# Exploring a minibinder interface with a DUF6129 protein

Our target is the DUF6129 domain-containing protein from Rhodomicrobium.

Target sequence, possibly a single domain of the protein: MAFSAEDLAGIDAVLSAAEAGAEAIAALRARFPGLSITLCDPSDVDTEDPFKEYERFDLHLVNGAGHCWQLTRDSNAATGIVVVKRKISG

Starting minibinder: SLPIVFIKGKDPTVRRENGKFIITLIDKNGKTQTVEVPAEPGYYAKEKDQADNDNPYSVIIIKKPKQ

Every structure here, and every verdict on whether a change helps, hurts or preserves binding, is computed rather than measured.

## Phe6→Arg + Val35→Ile

The complex between the target and the Phe6→Arg + Val35→Ile candidate is predicted to be far less tight than with the starting design. On the binder's first strand, Phe6 rests against the target's Val62, Trp69, Leu71 and Val82, while the binder's Val35 only grazes the interface. The candidate cannot be placed reliably. I suspect the cost of pushing a charge into a hydrophobic patch, though this pair cannot separate the substitutions. The starting design remains our parent, the best design so far.

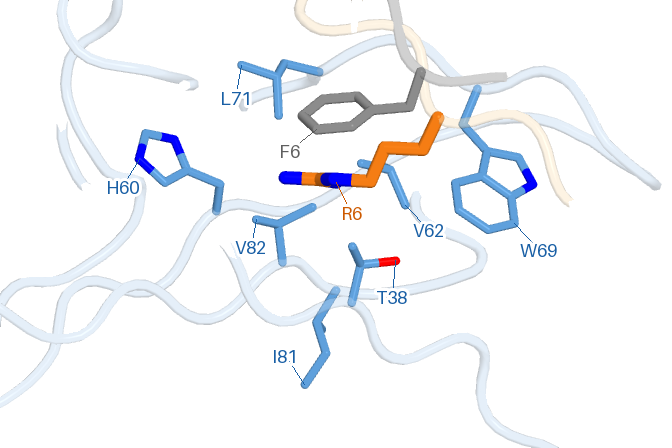
Phe6→Arg, laid onto the parent's pose, with the old side chain gray, the new one orange, and target residues including Val62, Trp69, Leu71 and Val82 blue. Here and below, any dashes link polar atoms that lie close in one sampled model; only those that persist from model to model count as bonds in the text.

## Val35→Ile

By itself, Val35→Ile leaves us with a predicted binder about as good as the parent. The extra methyl group on the fourth strand settles against the target's His67, to no clear benefit. We keep valine, and we can now trace the previous loss mainly to the arginine.

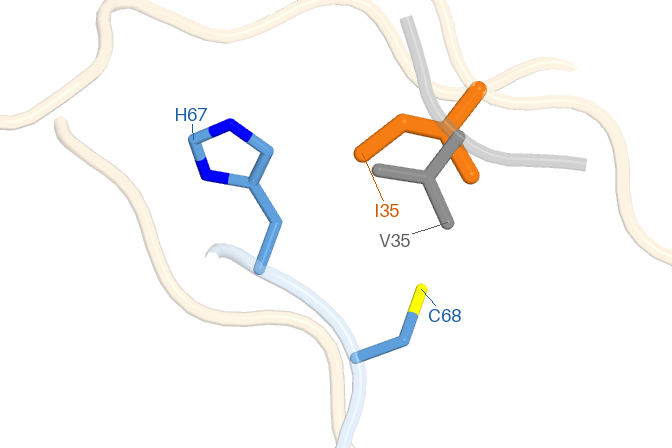
Val35→Ile beside the target's His67 and Cys68.

## Ile4→Leu + Leu25→Phe

The expected effect of Ile4→Leu + Leu25→Phe is weaker binding. In the binder's opening loop, Leu4 meets the target's Val45, Glu48 and Leu71, just as isoleucine does. On the third strand, Phe25 keeps leucine's contact with the target's His67. The partners are unchanged, so the contacts don't explain the loss.

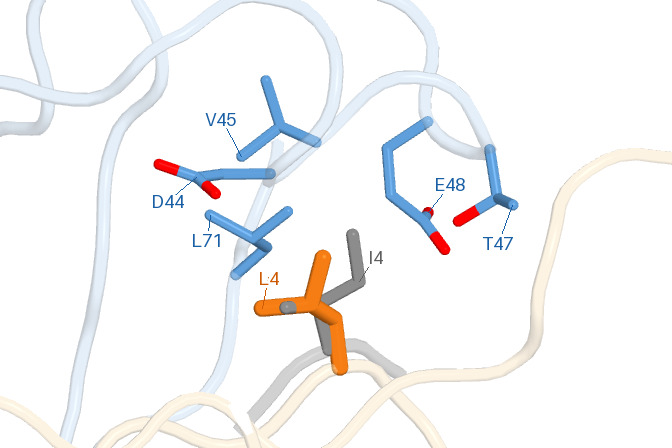
Ile4→Leu near the target's Val45, Glu48 and Leu71.

## Ile7→Val + Lys46→Phe

The modelled complex with Ile7→Val + Lys46→Phe is far less tight than the parent's. In the parent, Ile7 lies against the target's His67, and Lys46, on the fifth strand, hydrogen-bonds to the target's Ser43 and forms a salt bridge with its Asp44. We have no trustworthy structure for the candidate, but a phenyl ring can replace neither of the lysine's interactions, which may be part of the trouble.

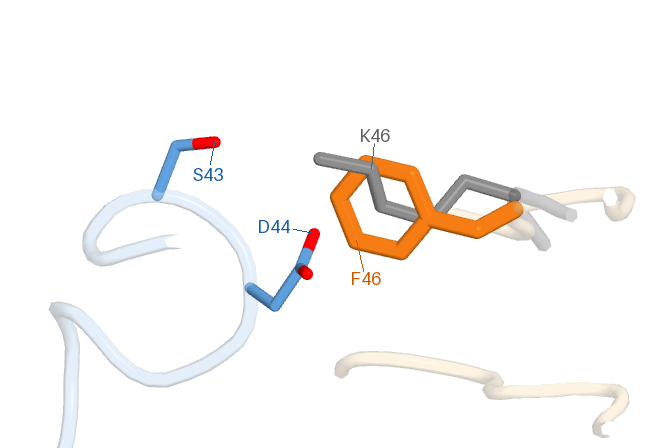
Lys46→Phe, laid onto the parent's pose, beside the target's Ser43 and Asp44.

## Leu25→Phe + Lys64→Trp

Leu25→Phe + Lys64→Trp leaves the design a weaker binder in the prediction. On the sixth strand, tryptophan only brushes the target's Thr47, as lysine does. The binder's Phe25 still meets the target's His67, but the binder's Gln33 loses touch with that histidine. Both candidates with Phe25 have fallen behind, so perhaps the ring fits less well than leucine.

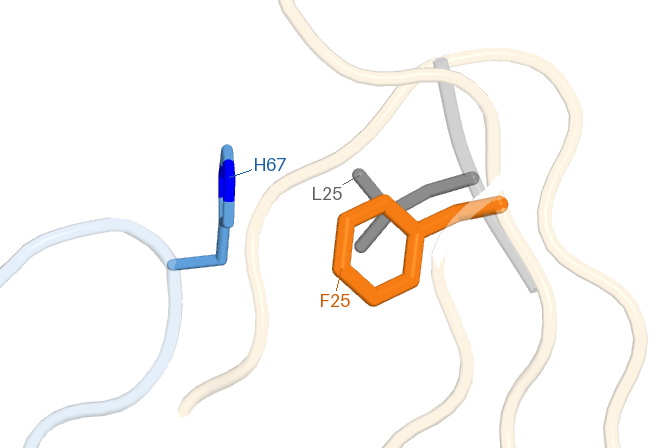
Leu25→Phe next to the target's His67.

## Lys8→Arg + Ile61→Thr

The computed effect of Lys8→Arg + Ile61→Thr is that binding weakens. On the first strand, Arg8 preserves the backbone hydrogen bond to the target's His67 and the contact with its Trp69. The visible loss is at the target's Asp44: threonine on the sixth strand hardly reaches it, and the binder's Lys48 no longer lies against it. Looser packing there is a plausible cause.

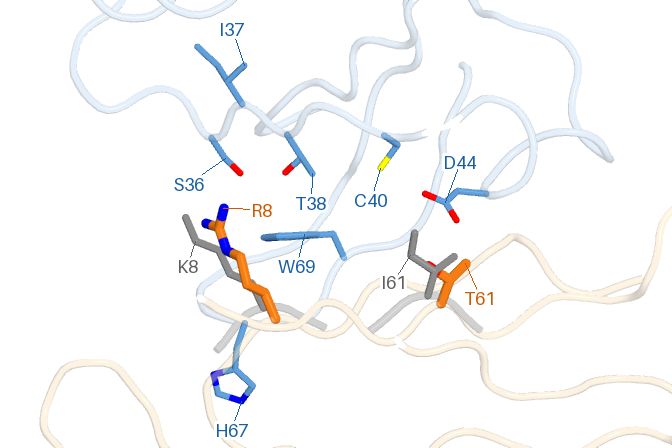
Lys8→Arg + Ile61→Thr with target residues including Asp44, His67 and Trp69.

## Ile7→Leu + Lys8→Thr

The complex with Ile7→Leu + Lys8→Thr is predicted to be about as tight as the parent's. Binder residue 7 moves from the target's His67 to its Cys68, while Thr8 keeps lysine's contacts. The whole binder shifts, losing the hydrogen bonds from its Lys46 and Gln50 but gaining others from residues 53 to 55 to the target's Arg29 and Leu39. These changes seem to cancel, and the parent stays.

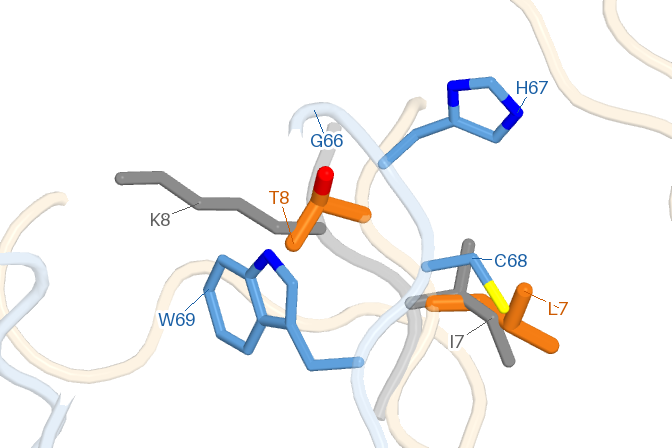
Ile7→Leu + Lys8→Thr along the target's Gly66, His67, Cys68 and Trp69.

## Phe6→Asn

Phe6→Asn leaves us with a far weaker predicted binder. No convincing bound arrangement emerges. Asparagine is neutral, so charge cannot be the only problem at this position. The target's hydrophobic patch probably needs a nonpolar partner, since an amide would give up water there and get little in return.

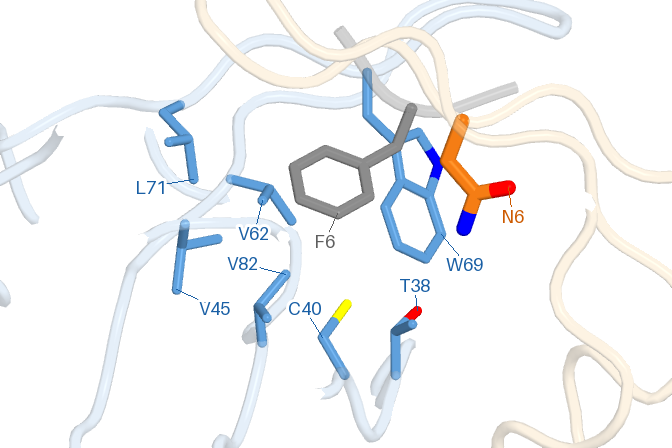
Phe6→Asn with target residues including Val62, Trp69, Leu71 and Val82.

## Ile4→Thr

The expected effect of Ile4→Thr is stronger binding. Isoleucine offers only packing, against the target's Val45, Glu48 and Leu71. Threonine gives up Val45 but keeps the others, hydrogen-bonds to Glu48 through both side chain and backbone, and pairs backbone to backbone with Leu71. Further along, the binder's Lys8 gains hydrogen bonds to the target's Ser36, Ile37 and Thr38.

Threonine is branched like isoleucine but carries a hydroxyl, which appears to suit a site with an acidic neighbour. This candidate becomes the parent.

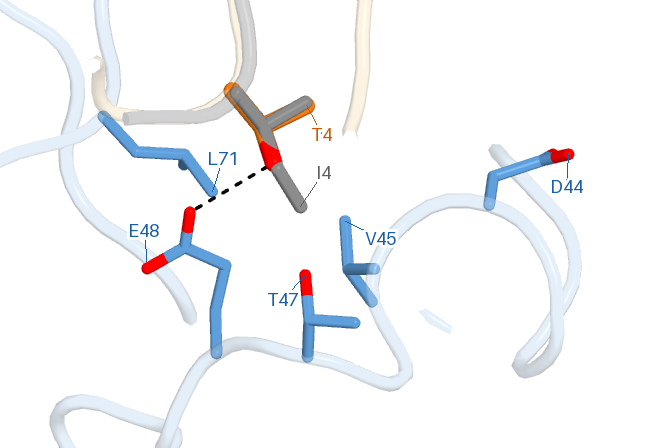
Ile4→Thr near the target's Val45, Glu48 and Leu71.

## Phe6→Leu + Pro65→Lys

The modelled complex with Phe6→Leu + Pro65→Lys is tighter than the new parent's. Leucine keeps the backbone hydrogen bond to the target's Trp69, but lies against the target's Thr38 instead of its Val45, Val62, Leu71 and Val82. The binder's Lys8 adds a backbone hydrogen bond to the target's His67. In the binder's tail, Pro65 skims the target's Thr47, whereas lysine finds no lasting partner.

A smaller nonpolar side chain may let the first strand settle better, but we cannot credit either substitution alone. We carry both forward.

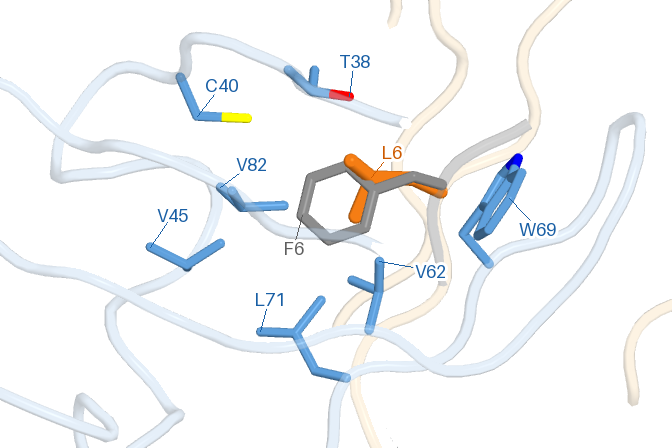
Phe6→Leu among target residues including Thr38, Val62, Trp69 and Leu71.

## Lys63→His + Lys66→Tyr

Lys63→His + Lys66→Tyr leaves the design a much weaker binder by our calculation. Both lysines engage the target's Asp46: Lys63, on the sixth strand, through a salt bridge, and Lys66, in the tail, through packing and a hydrogen bond to its backbone. Histidine retains only the contact with the target's Asp44, and tyrosine holds on to nothing consistently. Removing positive charge beside this acidic stretch is the likely cost.

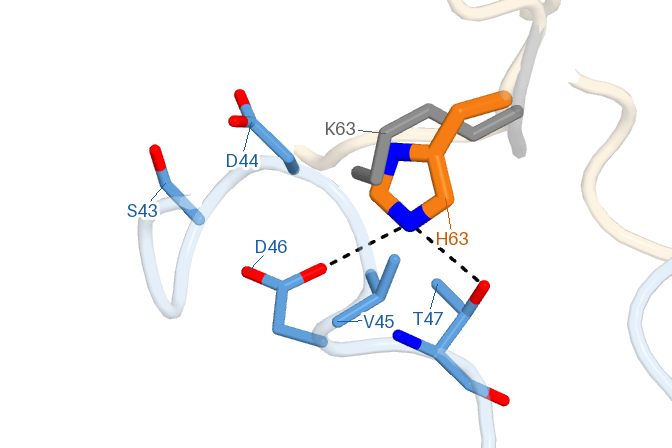
Lys63→His beside the target's Ser43 through Thr47.

## Val5→Ile + Lys63→Leu

The predicted effect of Val5→Ile + Lys63→Leu is that binding gets weaker. Binder residue 5, on the first strand, stays at the fringe of the interface. Leucine still touches the target's Asp44 but cannot form the salt bridge with its Asp46, which again suggests that the charge on Lys63 matters.

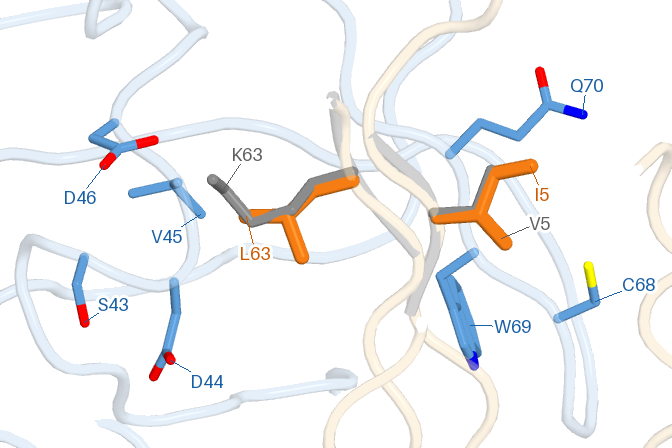
Val5→Ile + Lys63→Leu with target residues including Asp44, Asp46, Cys68 and Trp69.

## Glu40→Ala + Ala51→Lys

The complex with Glu40→Ala + Ala51→Lys is computed to be tighter than the parent's. Both positions sit in binder loops, and neither has a stable target contact before or after. Elsewhere, the binder's Lys48 gains contact with the target's Cys40, and the binder's Lys66 loses its hydrogen bond, so the contacts offer no clear explanation. One possibility is that the more positive net charge favors the target's acidic surface from a distance. This is our new parent.

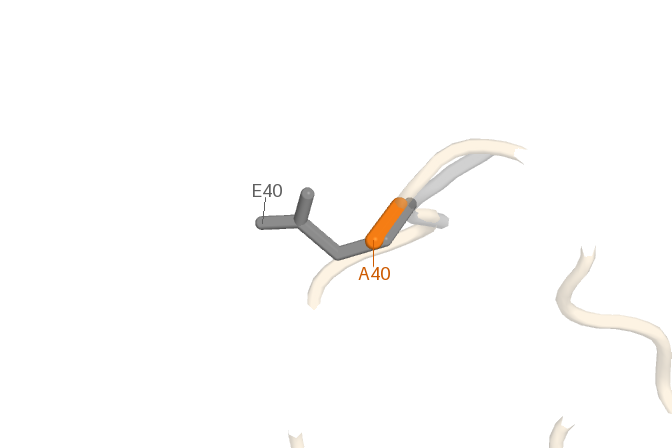
Glu40→Ala, with no target residue close enough to be drawn.

## Lys8→Phe + Lys64→Ala

Lys8→Phe + Lys64→Ala leaves us with a weaker predicted binder. Phenylalanine keeps the backbone pairing with the target's His67 and lies against its Thr38, His67 and Trp69. However, lysine's hydrogen bond to Thr38 disappears, as does the contact between the binder's Leu6 and that threonine. Ala64 now sits against the target's Thr47, apparently without making up the difference.

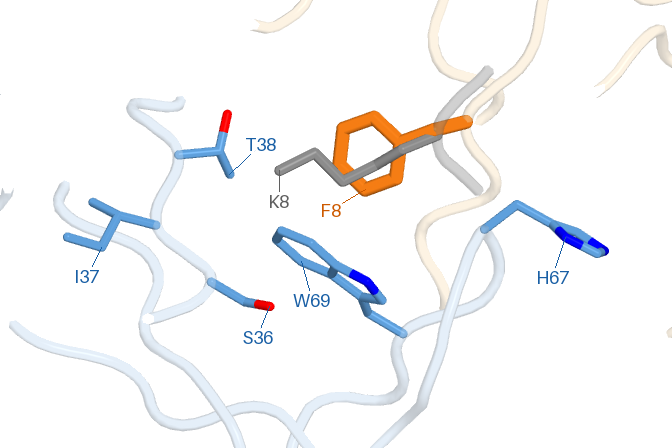
Lys8→Phe near the target's Thr38, His67 and Trp69.

## Lys8→Phe

The expected effect of Lys8→Phe alone is far weaker binding. Again the hydrogen bond to the target's Thr38 goes, along with the added backbone bond to its His67 and the packing of the binder's Leu6. The binder's Gln50 also lets go of the target's Leu39. An aromatic ring seems a poor trade for this polar network, and Ala64 may have softened the loss in the previous candidate.

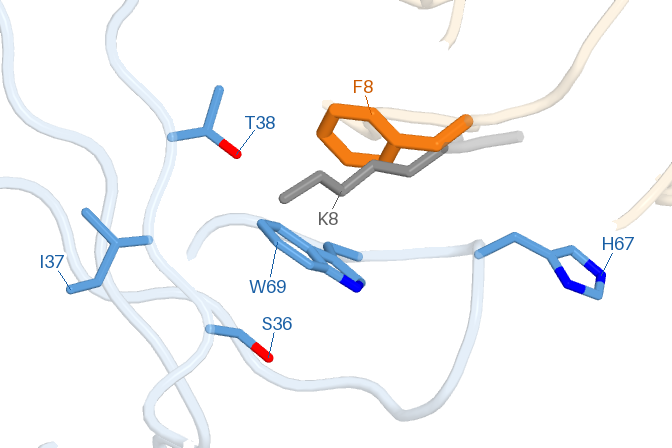
Lys8→Phe with the target's Ser36, Ile37, Thr38, His67 and Trp69.

## Leu25→His + Lys46→Glu

The modelled complex with Leu25→His + Lys46→Glu is much less tight than the parent's. Histidine loses leucine's contact with the target's His67. Glutamate puts a negative charge beside the target's Asp44, where lysine makes a salt bridge. Repulsion is an appealing explanation, although the lost packing may contribute too.

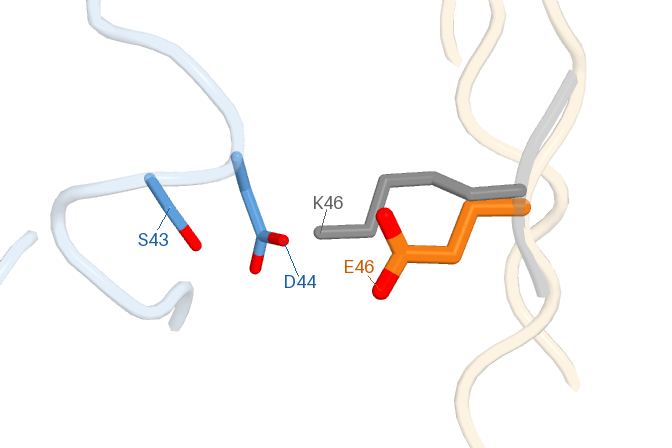
Lys46→Glu beside the target's Ser43 and Asp44.

## Leu25→Phe + Lys64→Ala

Leu25→Phe + Lys64→Ala leaves the design a weaker binder in the prediction. Alanine only grazes the target's Thr47 here. Phenylalanine still meets the target's His67, but the binder's Val35 comes away from the target's Cys68. Phe25 has now accompanied a loss with three different partners, which makes it the suspect, though we have not seen it alone.

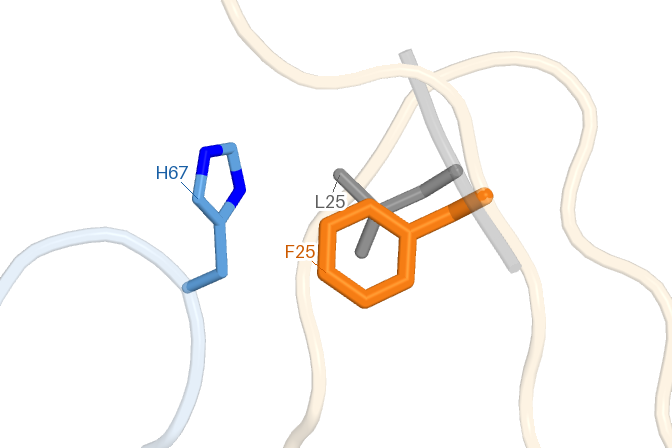
Leu25→Phe with the target's His67.

## Lys8→Phe + Gln50→Asp

The computed effect of Lys8→Phe + Gln50→Asp is weaker binding. Phenylalanine again gives up the hydrogen bond to the target's Thr38. In a binder loop, Asp50 now bonds to that threonine, in place of glutamine's bond to the backbone of the target's Leu39. That may be why the loss is milder than with Lys8→Phe alone.

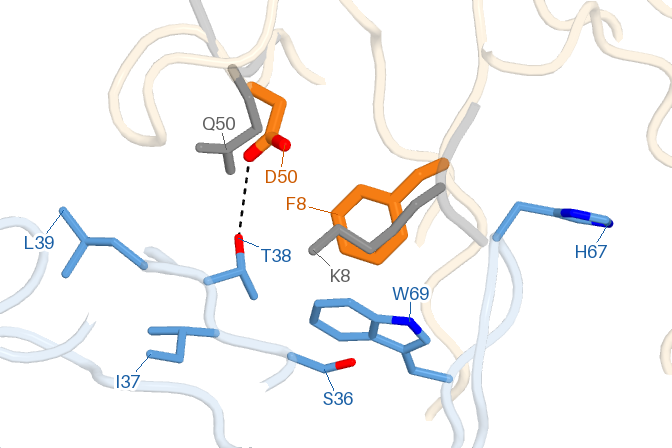
Lys8→Phe + Gln50→Asp with target residues including Thr38, Leu39, His67 and Trp69.

## Leu6→Arg

The complex with Leu6→Arg is predicted to be far less tight than the parent's. Leucine rests on the target's Thr38 and pairs its backbone with the target's Trp69, whereas the arginine candidate finds no dependable placement. As in the starting design, this largely nonpolar site seems unable to accommodate a charge.

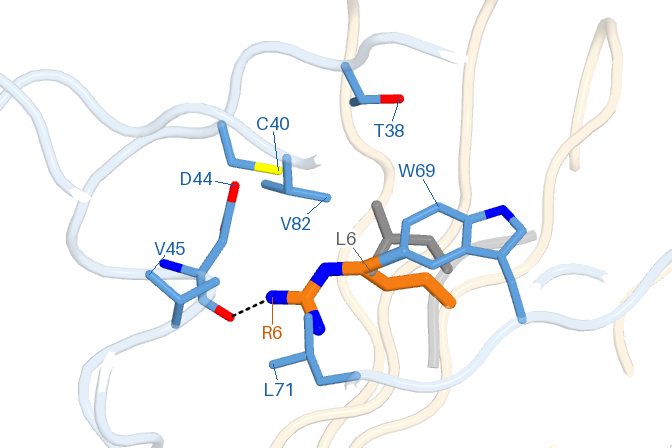
Leu6→Arg among target residues including Thr38, Val45, Trp69 and Leu71.

## What this target wants from a binder

Our best design carries Ile4→Thr + Phe6→Leu + Glu40→Ala + Ala51→Lys + Pro65→Lys. It is predicted to bind far better than the starting design, and its interface is modelled with confidence.

Final sequence: SLPTVLIKGKDPTVRRENGKFIITLIDKNGKTQTVEVPAAPGYYAKEKDQKDNDNPYSVIIIKKKKQ

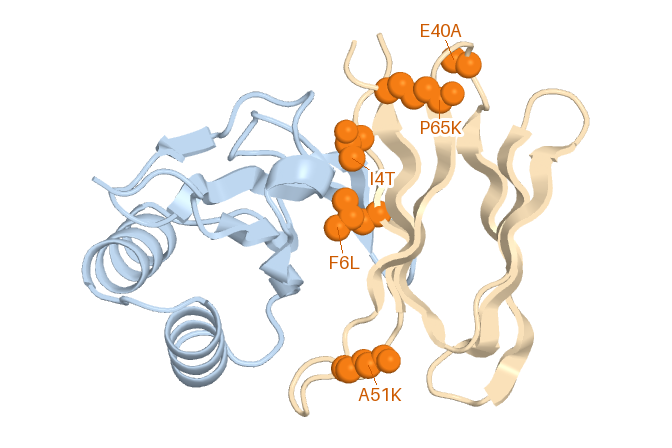
The whole final complex, with the target pale blue, the binder pale orange, and side chains that differ from the start as orange spheres.

First, the predictions favor backbone pairing from binder positions 4, 6 and 8 to the target's Leu71, Trp69 and His67. Position 4 does best with threonine, whose hydroxyl reaches the target's Glu48. Position 6 wants a nonpolar side chain such as leucine or phenylalanine, so avoid arginine and asparagine. At position 8, keep lysine for its hydrogen bond to the target's Thr38 and avoid phenylalanine; threonine is tolerated in one early pair.

Second, they favor positive charge facing the target's Asp41, Asp44 and Asp46, supplied by the binder's Lys46, Lys48 and Lys63, with Ile61 and Lys66 packed alongside. Every candidate that replaces Lys46 or Lys63 falls behind, though each carries a second substitution. Making the binder's loops more positive may also help.

Finally, they favor modest aliphatic side chains at binder positions 25 and 35, against the target's His67 and Cys68. Valine or isoleucine serves at 35, while at 25 leucine looks a safer choice than phenylalanine or histidine.